Target: Carrier domain-containing protein, from Actinomycetes: MSGIPDHRDEVLQQLTEYIRREIIREADAGGAVELTPDSPLLEWGILNSLNTVRLLAFLRDEWSAVVPPVHITGRHFRDLNSITDLVLSLPRS
Starting binder, a nanobody numbered sequentially from its first residue: EVQLVESGGGVVQPGGSLRLSCVASRITVSRHHMAWYRQTPGNQRDWLATIYSDGSTHYADSVKGRFTVSRDNAKNTVYLQMNSLRPEDTALYYCRDGDDGYWGQGTLVTVSS

Modelled complex:
């Protein structure tokens, strides 16, 4: 169990892999979804209230990163870049 | 187009100090969470510090106690005060608007004797 990496590309890559594997579930869907760091996850319906809770659990379990409720916003969760910026800025333990 | 312009980089001896500036246009820095990153050749950009719109600040462990992020809202500028500089702090330093996803062009800091 490690804390949040300071390496931006590492955080972005791990979040992208999680979204592809656990939220989109590309293995079950029979193909890859084209996803860029700016793809609008909320607008496209990839993230919703239920699977955002799953994402928050991943952050807690993987990085001991707890997102304050005030930061659980559409702006912060709009796309992978925004989620990456939020996670990197969280307090280190 | 949002523009972020870093300045204040230079050459400094170990133990020295520098203050970096990031002047923003077309955004109001006090309404955004603004961050500093740095990058060495062949490596990714590493997060250093963030100042939120409410003025609260957070730091990477590697710089905590040595670096301070602040802002001057009248000048629409974010600062990074770097103290007790070490050779491993040598890097290109970037300002980032975390709300809109913009980067500055970077300012070079070299710490060497």
């Amino acid at each position: 169990m490690s804390g949040i990496p300071d390496h931006r590309d590492e955080v972005l890559q791990q979040l992208t892999e999680y979204i592809r594997r656990e939220i989109i579930r590309e293995a079950d869907a029979g193909g890859a979804v084209e996803l860029t760091p700016d793809s609008p996850l909320l607008e496209w319906g990839i993230l919703n209230s239920l699977n955002t809770v799953r994402l928050l659990a991943f952050l807690r379990d993987e990085w001991s990163a707890v997102v304050p409720p005030v930061h659980i916003t559409g702006r912060h969760f709009r796309d992978l870049n925004s989620i990456t910026d939020l996670v990197l800025s969280l307090p280190r333990s | 187009e949002v523009q972020l312009v870093e300045s204040g980089g230079g050459v400094v001896q170990p133990g020295g100090s520098l203050r970096l500036s990031c002047v923003a246009s077309r955004i109001t820095v006090s309404r955004h969470h603004m961050a500093w990153y740095r990058q060495t050749p062949g490596n990714q950009r590493d997060w250093l510090a963030t100042i939120y719109s409410d003025g609260s600040t957070h730091y990477a462990d590697s710089v905590k106690g040595r670096f301070t992020v602040s802002r001057d809202n009248a000048k629409n500028t974010v600062y990074l005060q770097m103290n007790s500089l070490r050779p491993e702090d040598t890097a290109l330093y970037y300002c980032r608007d975390g709300d809109d996803g913009y980067w500055g062009q970077g300012t070079l800091v070299t710490v060497s004797s």

Both the complex structures and the verdicts on binding below were computed, the verdicts from how convincing each predicted interface looked; nothing was measured.

## Trial 1: Thr50→Tyr + Tyr52→Ser

The Thr50→Tyr + Tyr52→Ser variant was predicted to bind the target worse, so both replacements were dropped. The two positions sit close together in CDR2. In the incumbent, the starting design, binder Thr50 hydrogen-bonded to target Ser89 and packed against it, while binder Tyr52 lay on target His71 and Ser89 and its side chain hydrogen-bonded to the backbone of Ser89. In the variant the binder settled in a different pose: Tyr50 packed on target Glu43, Trp44 and Gly45, and Ser52 had no lasting contact. A likely reason is that serine was too small to replace the broad contact of the tyrosine ring, though the larger residue at 50 may have contributed and the pair cannot be separated.

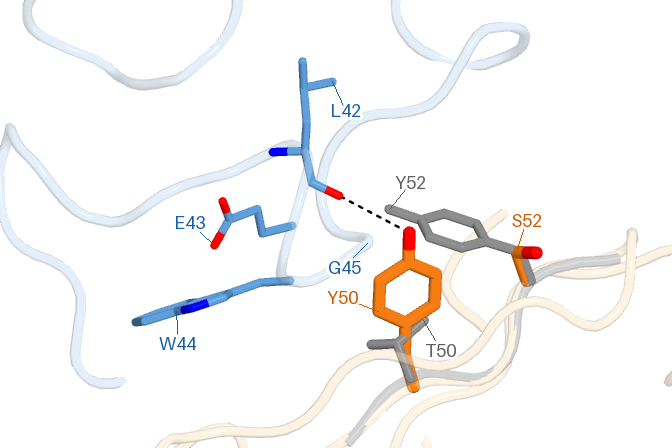
Close-up of Thr50→Tyr + Tyr52→Ser, with the old binder laid onto the new pose and target Leu42, Glu43, Trp44 and Gly45 drawn; the old side chains are gray, the new ones orange and the target's residues blue. Throughout, dashed lines are the polar contacts of just the one model drawn; a bond that most other predictions lack is treated as absent in the text.

## Trial 2: Thr50→Val + Arg96→Asn

Introduced into the binder, Thr50→Val + Arg96→Asn gave a predicted affinity that was severely compromised, and the starting design remained the incumbent. Thr50 supplied the hydrogen bond to target Ser89. Arg96, in CDR3, packed on target Asp85 and formed a salt bridge with it, despite lying near the like-charged target Arg8. The model could not place the variant with confidence, so no new contacts can be trusted. Valine is close to threonine in size but has no hydroxyl, and asparagine is shorter than arginine and uncharged. The loss of either polar partner could plausibly have hurt, and the result does not say which mattered more.

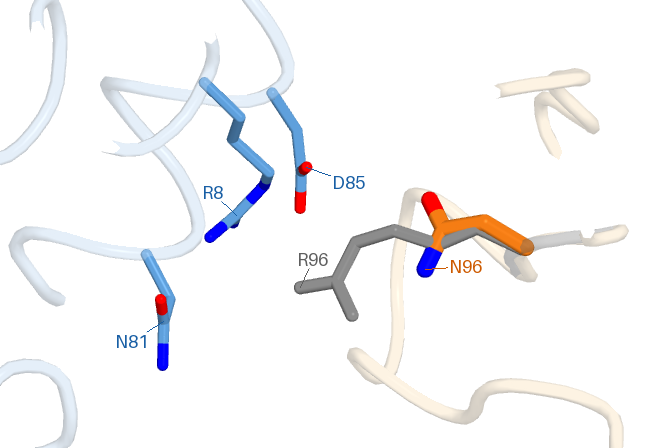
Close-up of Arg96→Asn, with the variant laid onto the earlier design's pose and target Arg8, Asn81 and Asp85 drawn.

## Trial 3: His58→Tyr

The likely effect of His58→Tyr was that binding got weaker, according to the prediction, and the replacement was not kept. Binder His58 lies towards the end of CDR2, where it packed on target Pro91. Tyr58 packed on the same proline, and elsewhere the backbone of binder Asp99 gained a hydrogen bond to target Arg78. On contacts alone this looks like an even trade or a small gain, so they do not explain the loss. Tyrosine is bulkier than histidine, and the extra size may have fitted less comfortably, but that is only a guess.

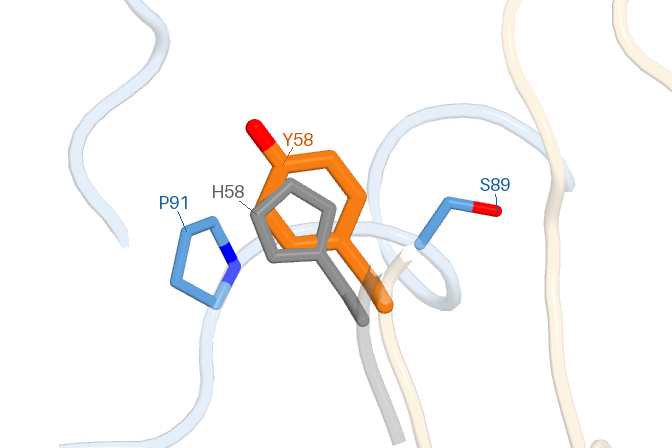
Close-up of His58→Tyr, with target Ser89 and Pro91 drawn.

## Trial 4: Thr50→Glu

Per the model, Thr50→Glu probably lowered affinity for the target by a wide margin, and the starting design stayed in place. This variant tested position 50 alone. Threonine there was compact and had a hydroxyl, and it both touched and hydrogen-bonded to target Ser89. Glutamate is longer and negatively charged, and the model found no dependable arrangement for the complex. The simplest inference is that a long side chain did not suit a spot previously filled by a small one. The negative charge may have added to the difficulty, since target Asp85 is also in this region.

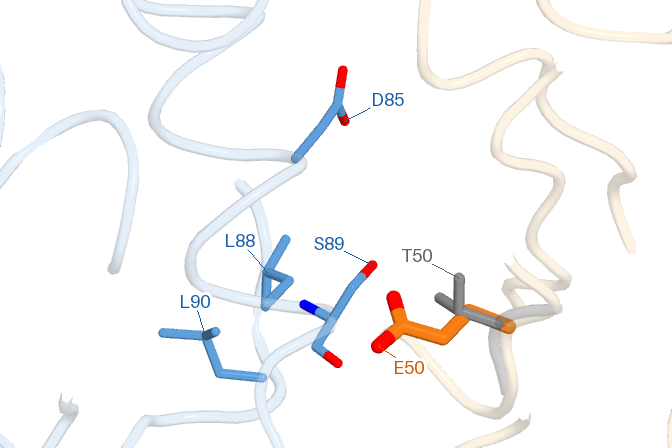
Close-up of Thr50→Glu, with the variant laid onto the earlier design's pose and target Asp85, Leu88, Ser89 and Leu90 drawn.

## Trial 5: Thr50→Arg

The Thr50→Arg variant was predicted to bind the target much worse, and it was dropped. It changed the same CDR2 position to a side chain of opposite charge to the glutamate just tried. Again the contact between binder Thr50 and target Ser89 was put at risk, and again no trustworthy pose came back. Because the acidic and the basic replacement both fared badly, charge alone is a poor explanation. What they share is length, and it seems likely that position 50 had little room for it.

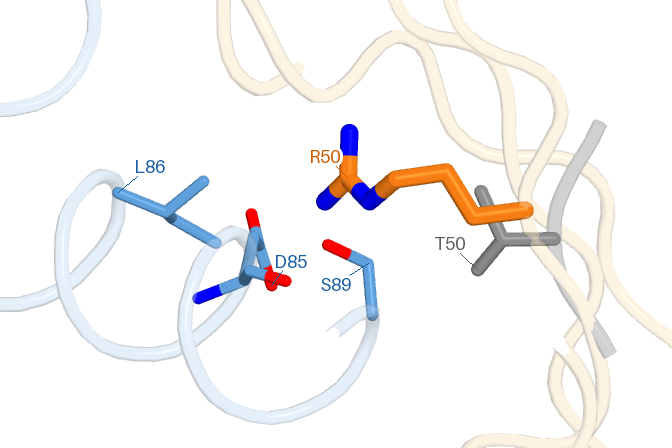
Close-up of Thr50→Arg, with target Asp85, Leu86 and Ser89 drawn.

## Trial 6: Thr50→Gln + His58→Ile

Introduced into the binder, Thr50→Gln + His58→Ile gave a predicted affinity that was badly compromised, so neither replacement was carried forward. Both are in CDR2: Thr50 held target Ser89, and His58 packed on target Pro91. Glutamine is polar and uncharged, so it could in principle still hydrogen-bond, but it is longer than threonine. Isoleucine is greasy and lacks histidine's flat ring. The modelled complex was too uncertain to show where either side chain went. The length of glutamine is a reasonable suspect, in keeping with the other long residues tried at 50, but the part played by isoleucine remains unknown.

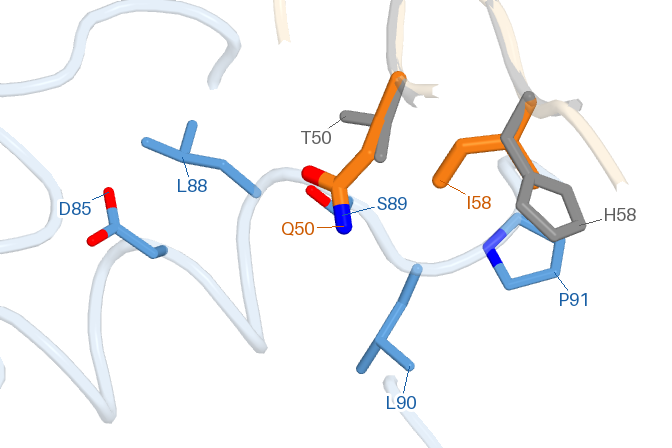
Close-up of Thr50→Gln + His58→Ile, with the variant laid onto the earlier design's pose and target Asp85, Leu88, Ser89, Leu90 and Pro91 drawn.

## Trial 7: His33→Leu

The likely effect of His33→Leu was that binding got much stronger, by the model's reckoning, and the variant became the new incumbent. Position 33 is in CDR1. Binder His33 had made only loose contact with target His76, Asp85 and Ser89, and Leu33 brushed against the same three residues. The backbone of binder Asp99 also gained a hydrogen bond to target Arg78. That bond cannot be the whole story, because the same gain accompanied His58→Tyr, which fared worse. Leucine is hydrophobic, with no polar ring to satisfy, which may have suited this partly buried spot, but the contacts themselves hardly account for so large a change.

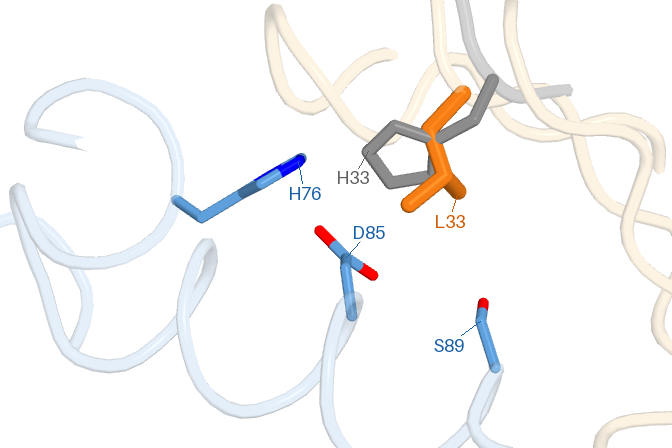
Close-up of His33→Leu, with target His76, Asp85 and Ser89 drawn.

## Trial 8: Tyr52→Leu + Gly98→Ser

Per the model, Tyr52→Leu + Gly98→Ser probably lowered affinity for the target, and the incumbent carrying Leu33 was retained. In CDR2, Leu52 still packed on target His71 but lost Tyr52's packing on Ser89 and the hydrogen bond to that residue's backbone. In CDR3, Ser98 packed on target Asp85, which Gly98 had only grazed, and binder Leu33 now packed on target Ser89. The new contacts evidently did not make up the difference. The likeliest reason is the loss of an aromatic ring at 52, since leucine offers a smaller, less flat surface, but the serine could have contributed.

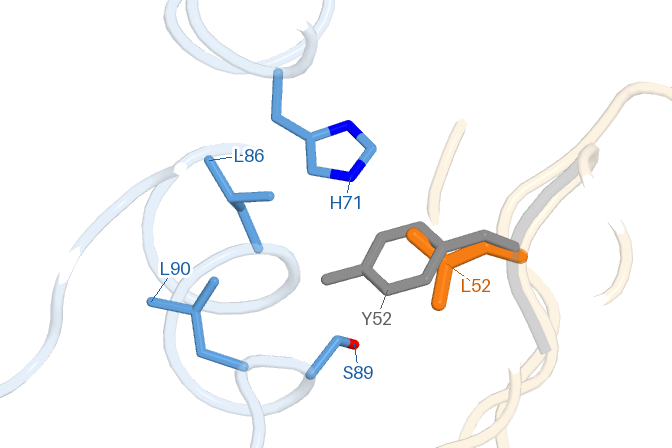
Close-up of Tyr52→Leu, with target His71, Leu86, Ser89 and Leu90 drawn.

## Trial 9: Gly98→Asp

The Gly98→Asp variant was predicted to bind the target far worse, and the replacement was discarded. Binder Gly98 sits in CDR3, where it came near target Asp85 without engaging it firmly. Aspartate put a negatively charged side chain where there had been none, and the model no longer settled on a reliable complex. Repulsion between the new aspartate and target Asp85 is the natural inference.

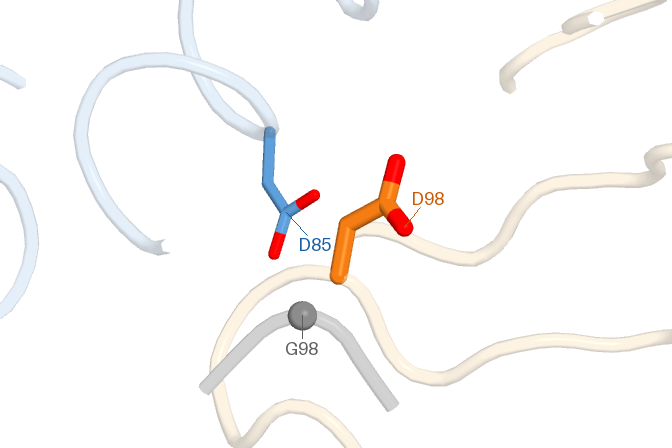
Close-up of Gly98→Asp, with target Asp85 drawn.

## Trial 10: Tyr52→Asn + Asp99→Gln

Introduced into the binder, Tyr52→Asn + Asp99→Gln gave a predicted affinity that was heavily compromised, and the Leu33 design remained the incumbent. There, binder Tyr52 contacted target His71 and Ser89, while binder Asp99 in CDR3 packed on target Arg75, formed a salt bridge with it, and hydrogen-bonded through its backbone to target Arg78. The variant adopted a different pose in which Asn52 held on to nothing and Gln99 packed on target Leu50. Glutamine carries no charge, so it could not keep the salt bridge to Arg75. That loss may well have mattered, but so may the loss of the ring at 52.

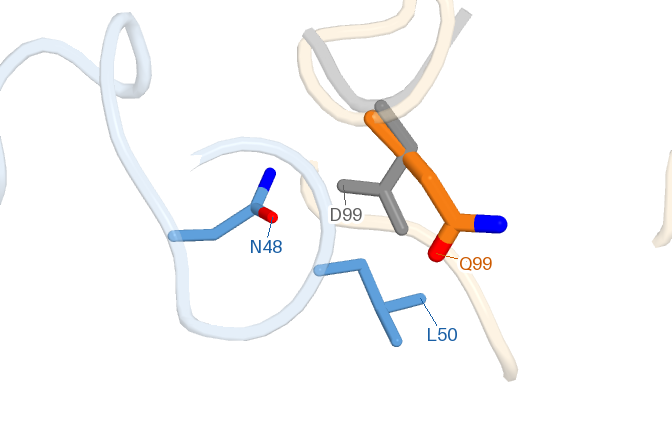
Close-up of Asp99→Gln, with the old binder laid onto the new pose and target Asn48 and Leu50 drawn.

## Trial 11: Thr50→Gln + His58→Phe

The likely effect of Thr50→Gln + His58→Phe was that binding got much weaker, as predicted, and neither replacement was kept. The incumbent still had Thr50 bonded to target Ser89 and His58 packed on target Pro91. Phenylalanine kept an aromatic ring at 58, unlike the isoleucine tried earlier, yet the model again gave no pose worth relying on. Glutamine at 50 was common to both variants, and its extra length is a plausible cause, though phenylalanine was never tested alone.

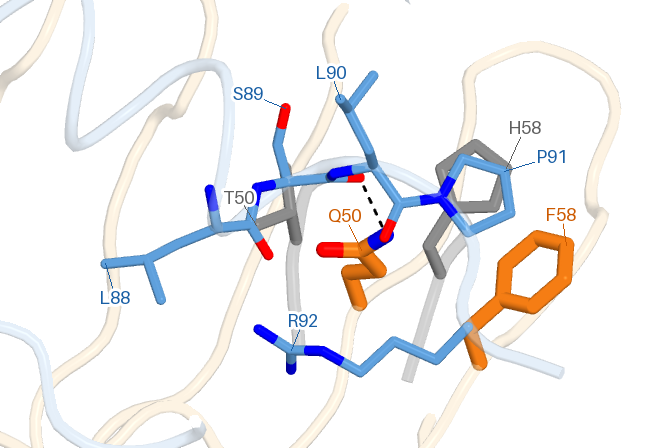
Close-up of Thr50→Gln + His58→Phe, with target Leu88, Ser89, Leu90, Pro91 and Arg92 drawn.

## Trial 12: Arg31→Ser + Tyr52→Phe

Per the model, Arg31→Ser + Tyr52→Phe probably boosted affinity for the target, and both replacements were carried forward with Leu33 as the new incumbent. In CDR1, Arg31 had made no lasting contact, whereas the backbone of Ser31 hydrogen-bonded to target Arg75. In CDR2, Phe52 kept the packing on target His71 and Ser89 and added Leu86, at the cost of tyrosine's hydrogen bond to the Ser89 backbone. Binder Leu33 also now packed on target His76. The ring at 52 probably mattered more than its hydroxyl, but the two replacements came together and their shares are unknown.

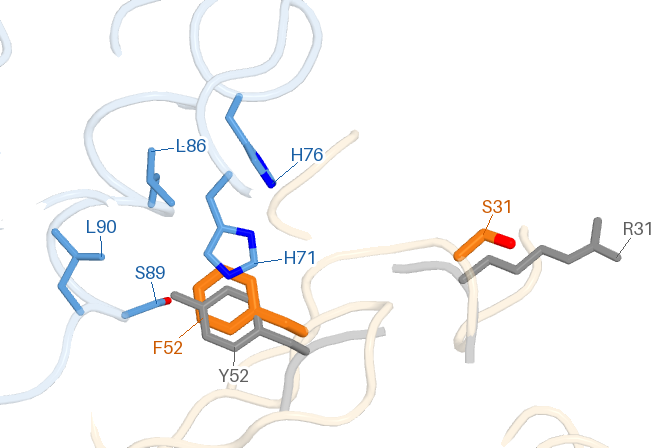
Close-up of Arg31→Ser + Tyr52→Phe, with target His71, His76, Leu86, Ser89 and Leu90 drawn.

## Trial 13: Arg96→Ile + Gly98→Asp

The Arg96→Ile + Gly98→Asp variant was predicted to bind the target far worse, and the incumbent held. Both changes fell in CDR3, facing target Asp85. Isoleucine could not form the salt bridge that Arg96 made with that residue, and Asp98 brought a negative charge towards it. The model had no confidence in the resulting complex. Swapping attraction for repulsion around Asp85 is a sufficient explanation in principle, though the variant does not divide the blame.

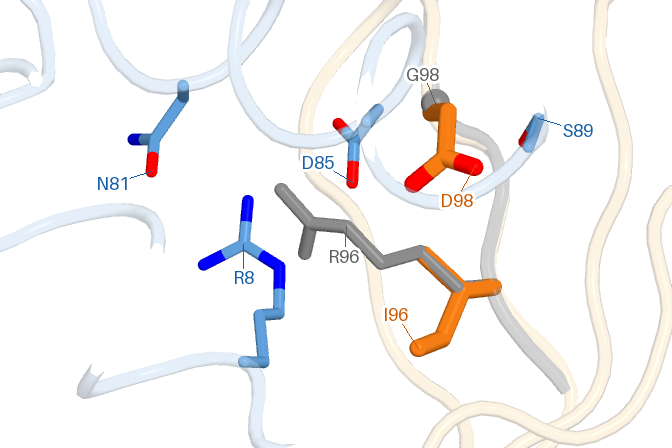
Close-up of Arg96→Ile + Gly98→Asp, with the variant laid onto the earlier design's pose and target Arg8, Asn81, Asp85 and Ser89 drawn.

## Trial 14: Leu33→Val + Arg96→Gly

Introduced into the binder, Leu33→Val + Arg96→Gly gave a predicted affinity that was greatly compromised, so Leu33 and Arg96 both stayed. Leu33 packed on target His76, and Arg96 bridged to target Asp85. Valine is hydrophobic like leucine but shorter, while glycine has no side chain at all. No credible pose emerged. Removing the arginine's charge is the more drastic change and the likelier culprit, but valine cannot be cleared.

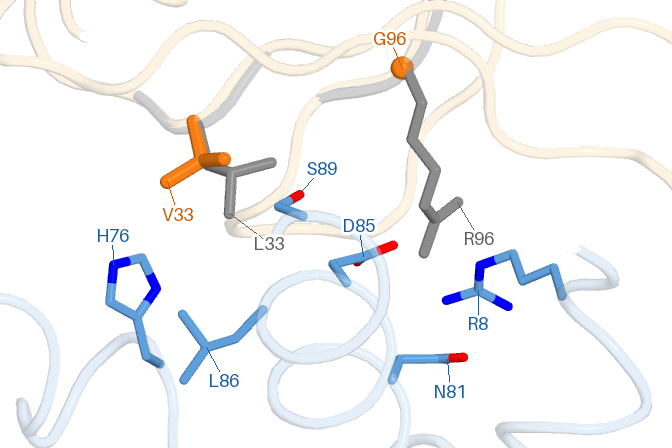
Close-up of Leu33→Val + Arg96→Gly, with the variant laid onto the earlier design's pose and target Arg8, His76, Asn81, Asp85, Leu86 and Ser89 drawn.

## Trial 15: Leu33→Trp

The likely effect of Leu33→Trp was that binding got much weaker, in the model's estimate, and Leu33 was retained. This variant tested the CDR1 position alone, where leucine packed on target His76. Tryptophan is also hydrophobic but far larger, and the complex could no longer be modelled with any certainty. Size is the obvious inference: the site seems to have accepted a medium greasy side chain but not a very bulky one.

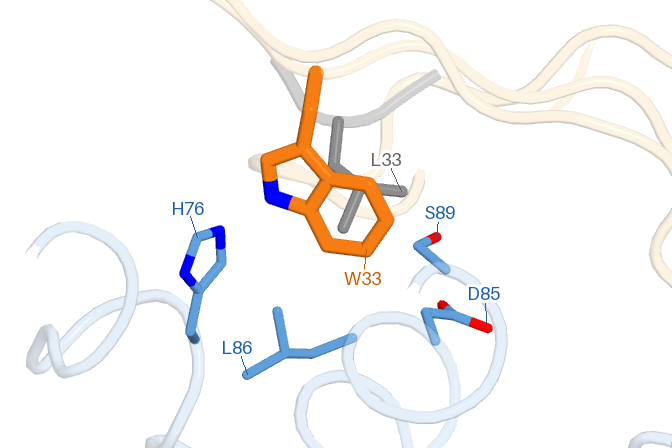
Close-up of Leu33→Trp, with target His76, Asp85, Leu86 and Ser89 drawn.

## Trial 16: Tyr59→Arg + Asp100→Asn

Per the model, Tyr59→Arg + Asp100→Asn probably lowered affinity for the target, and neither replacement was adopted. Both positions were peripheral. At the end of CDR2, Tyr59 only skimmed target Arg92, and Arg59 did the same. In CDR3, Asp100 had been loosely near target Arg78, while Asn100 had no stable contact. Binder Tyr37 gained a hydrogen bond to target Asp85, which did not rescue the variant. One replacement added a positive charge near an arginine and the other removed a negative charge near another, so less favorable charge pairing is a fair, if tentative, explanation.

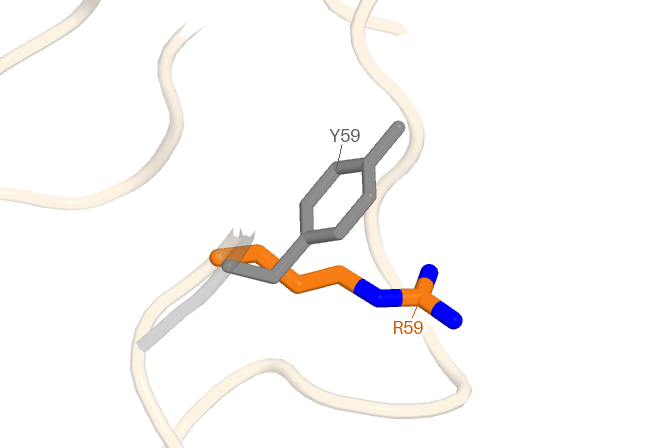
Close-up of Tyr59→Arg, where no target residue is close enough to be drawn.

## What this target wants from a binder

The best design overall was the incumbent from Trial 12, the starting nanobody with Arg31→Ser, His33→Leu and Tyr52→Phe. It was predicted to bind far better than the start.

Final binder: EVQLVESGGGVVQPGGSLRLSCVASRITVSSHLMAWYRQTPGNQRDWLATIFSDGSTHYADSVKGRFTVSRDNAKNTVYLQMNSLRPEDTALYYCRDGDDGYWGQGTLVTVSS

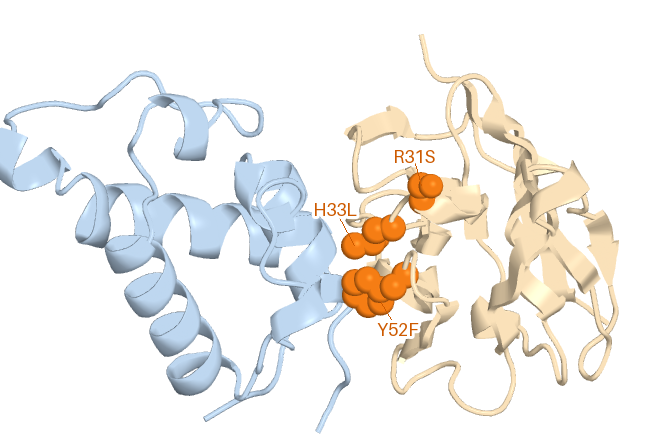
The whole final complex, with the target pale blue, the binder pale orange and the side chains that differ from the start shown as orange spheres.

The predictions favor a compact, hydroxyl-bearing threonine at binder position 50, against target Ser89. Glutamate and arginine each failed there alone; tyrosine, valine and glutamine failed only in company. At 52 they favor an aromatic ring over target His71, Leu86 and Ser89, with phenylalanine in the best design. Serine, leucine and asparagine all appeared in losing pairs.

At 33, leucine beside target His76 was favored over histidine and tryptophan; valine was tried only alongside the loss of Arg96. Serine at 31 came in with Phe52, so its own value is unproven. Histidine at 58 is worth keeping against target Pro91, since tyrosine alone did worse, while isoleucine and phenylalanine were tested only with Gln50.

Charge matters most in CDR3. The predictions favor a positive side chain at 96 to pair with target Asp85, and every variant lacking it did far worse, though always with a second change. They favor a negative one at 99 to pair with target Arg75, on the evidence of a single paired variant. Position 98 is best left as glycine, and above all kept free of negative charge, because aspartate failed there alone.

The framework also carries much of the modelled interface, through binder Tyr37, Gln44, Arg45, Asp46, Trp47 and Trp103. None of these was varied, so the safest course is to leave them alone while testing the unresolved pairs one replacement at a time.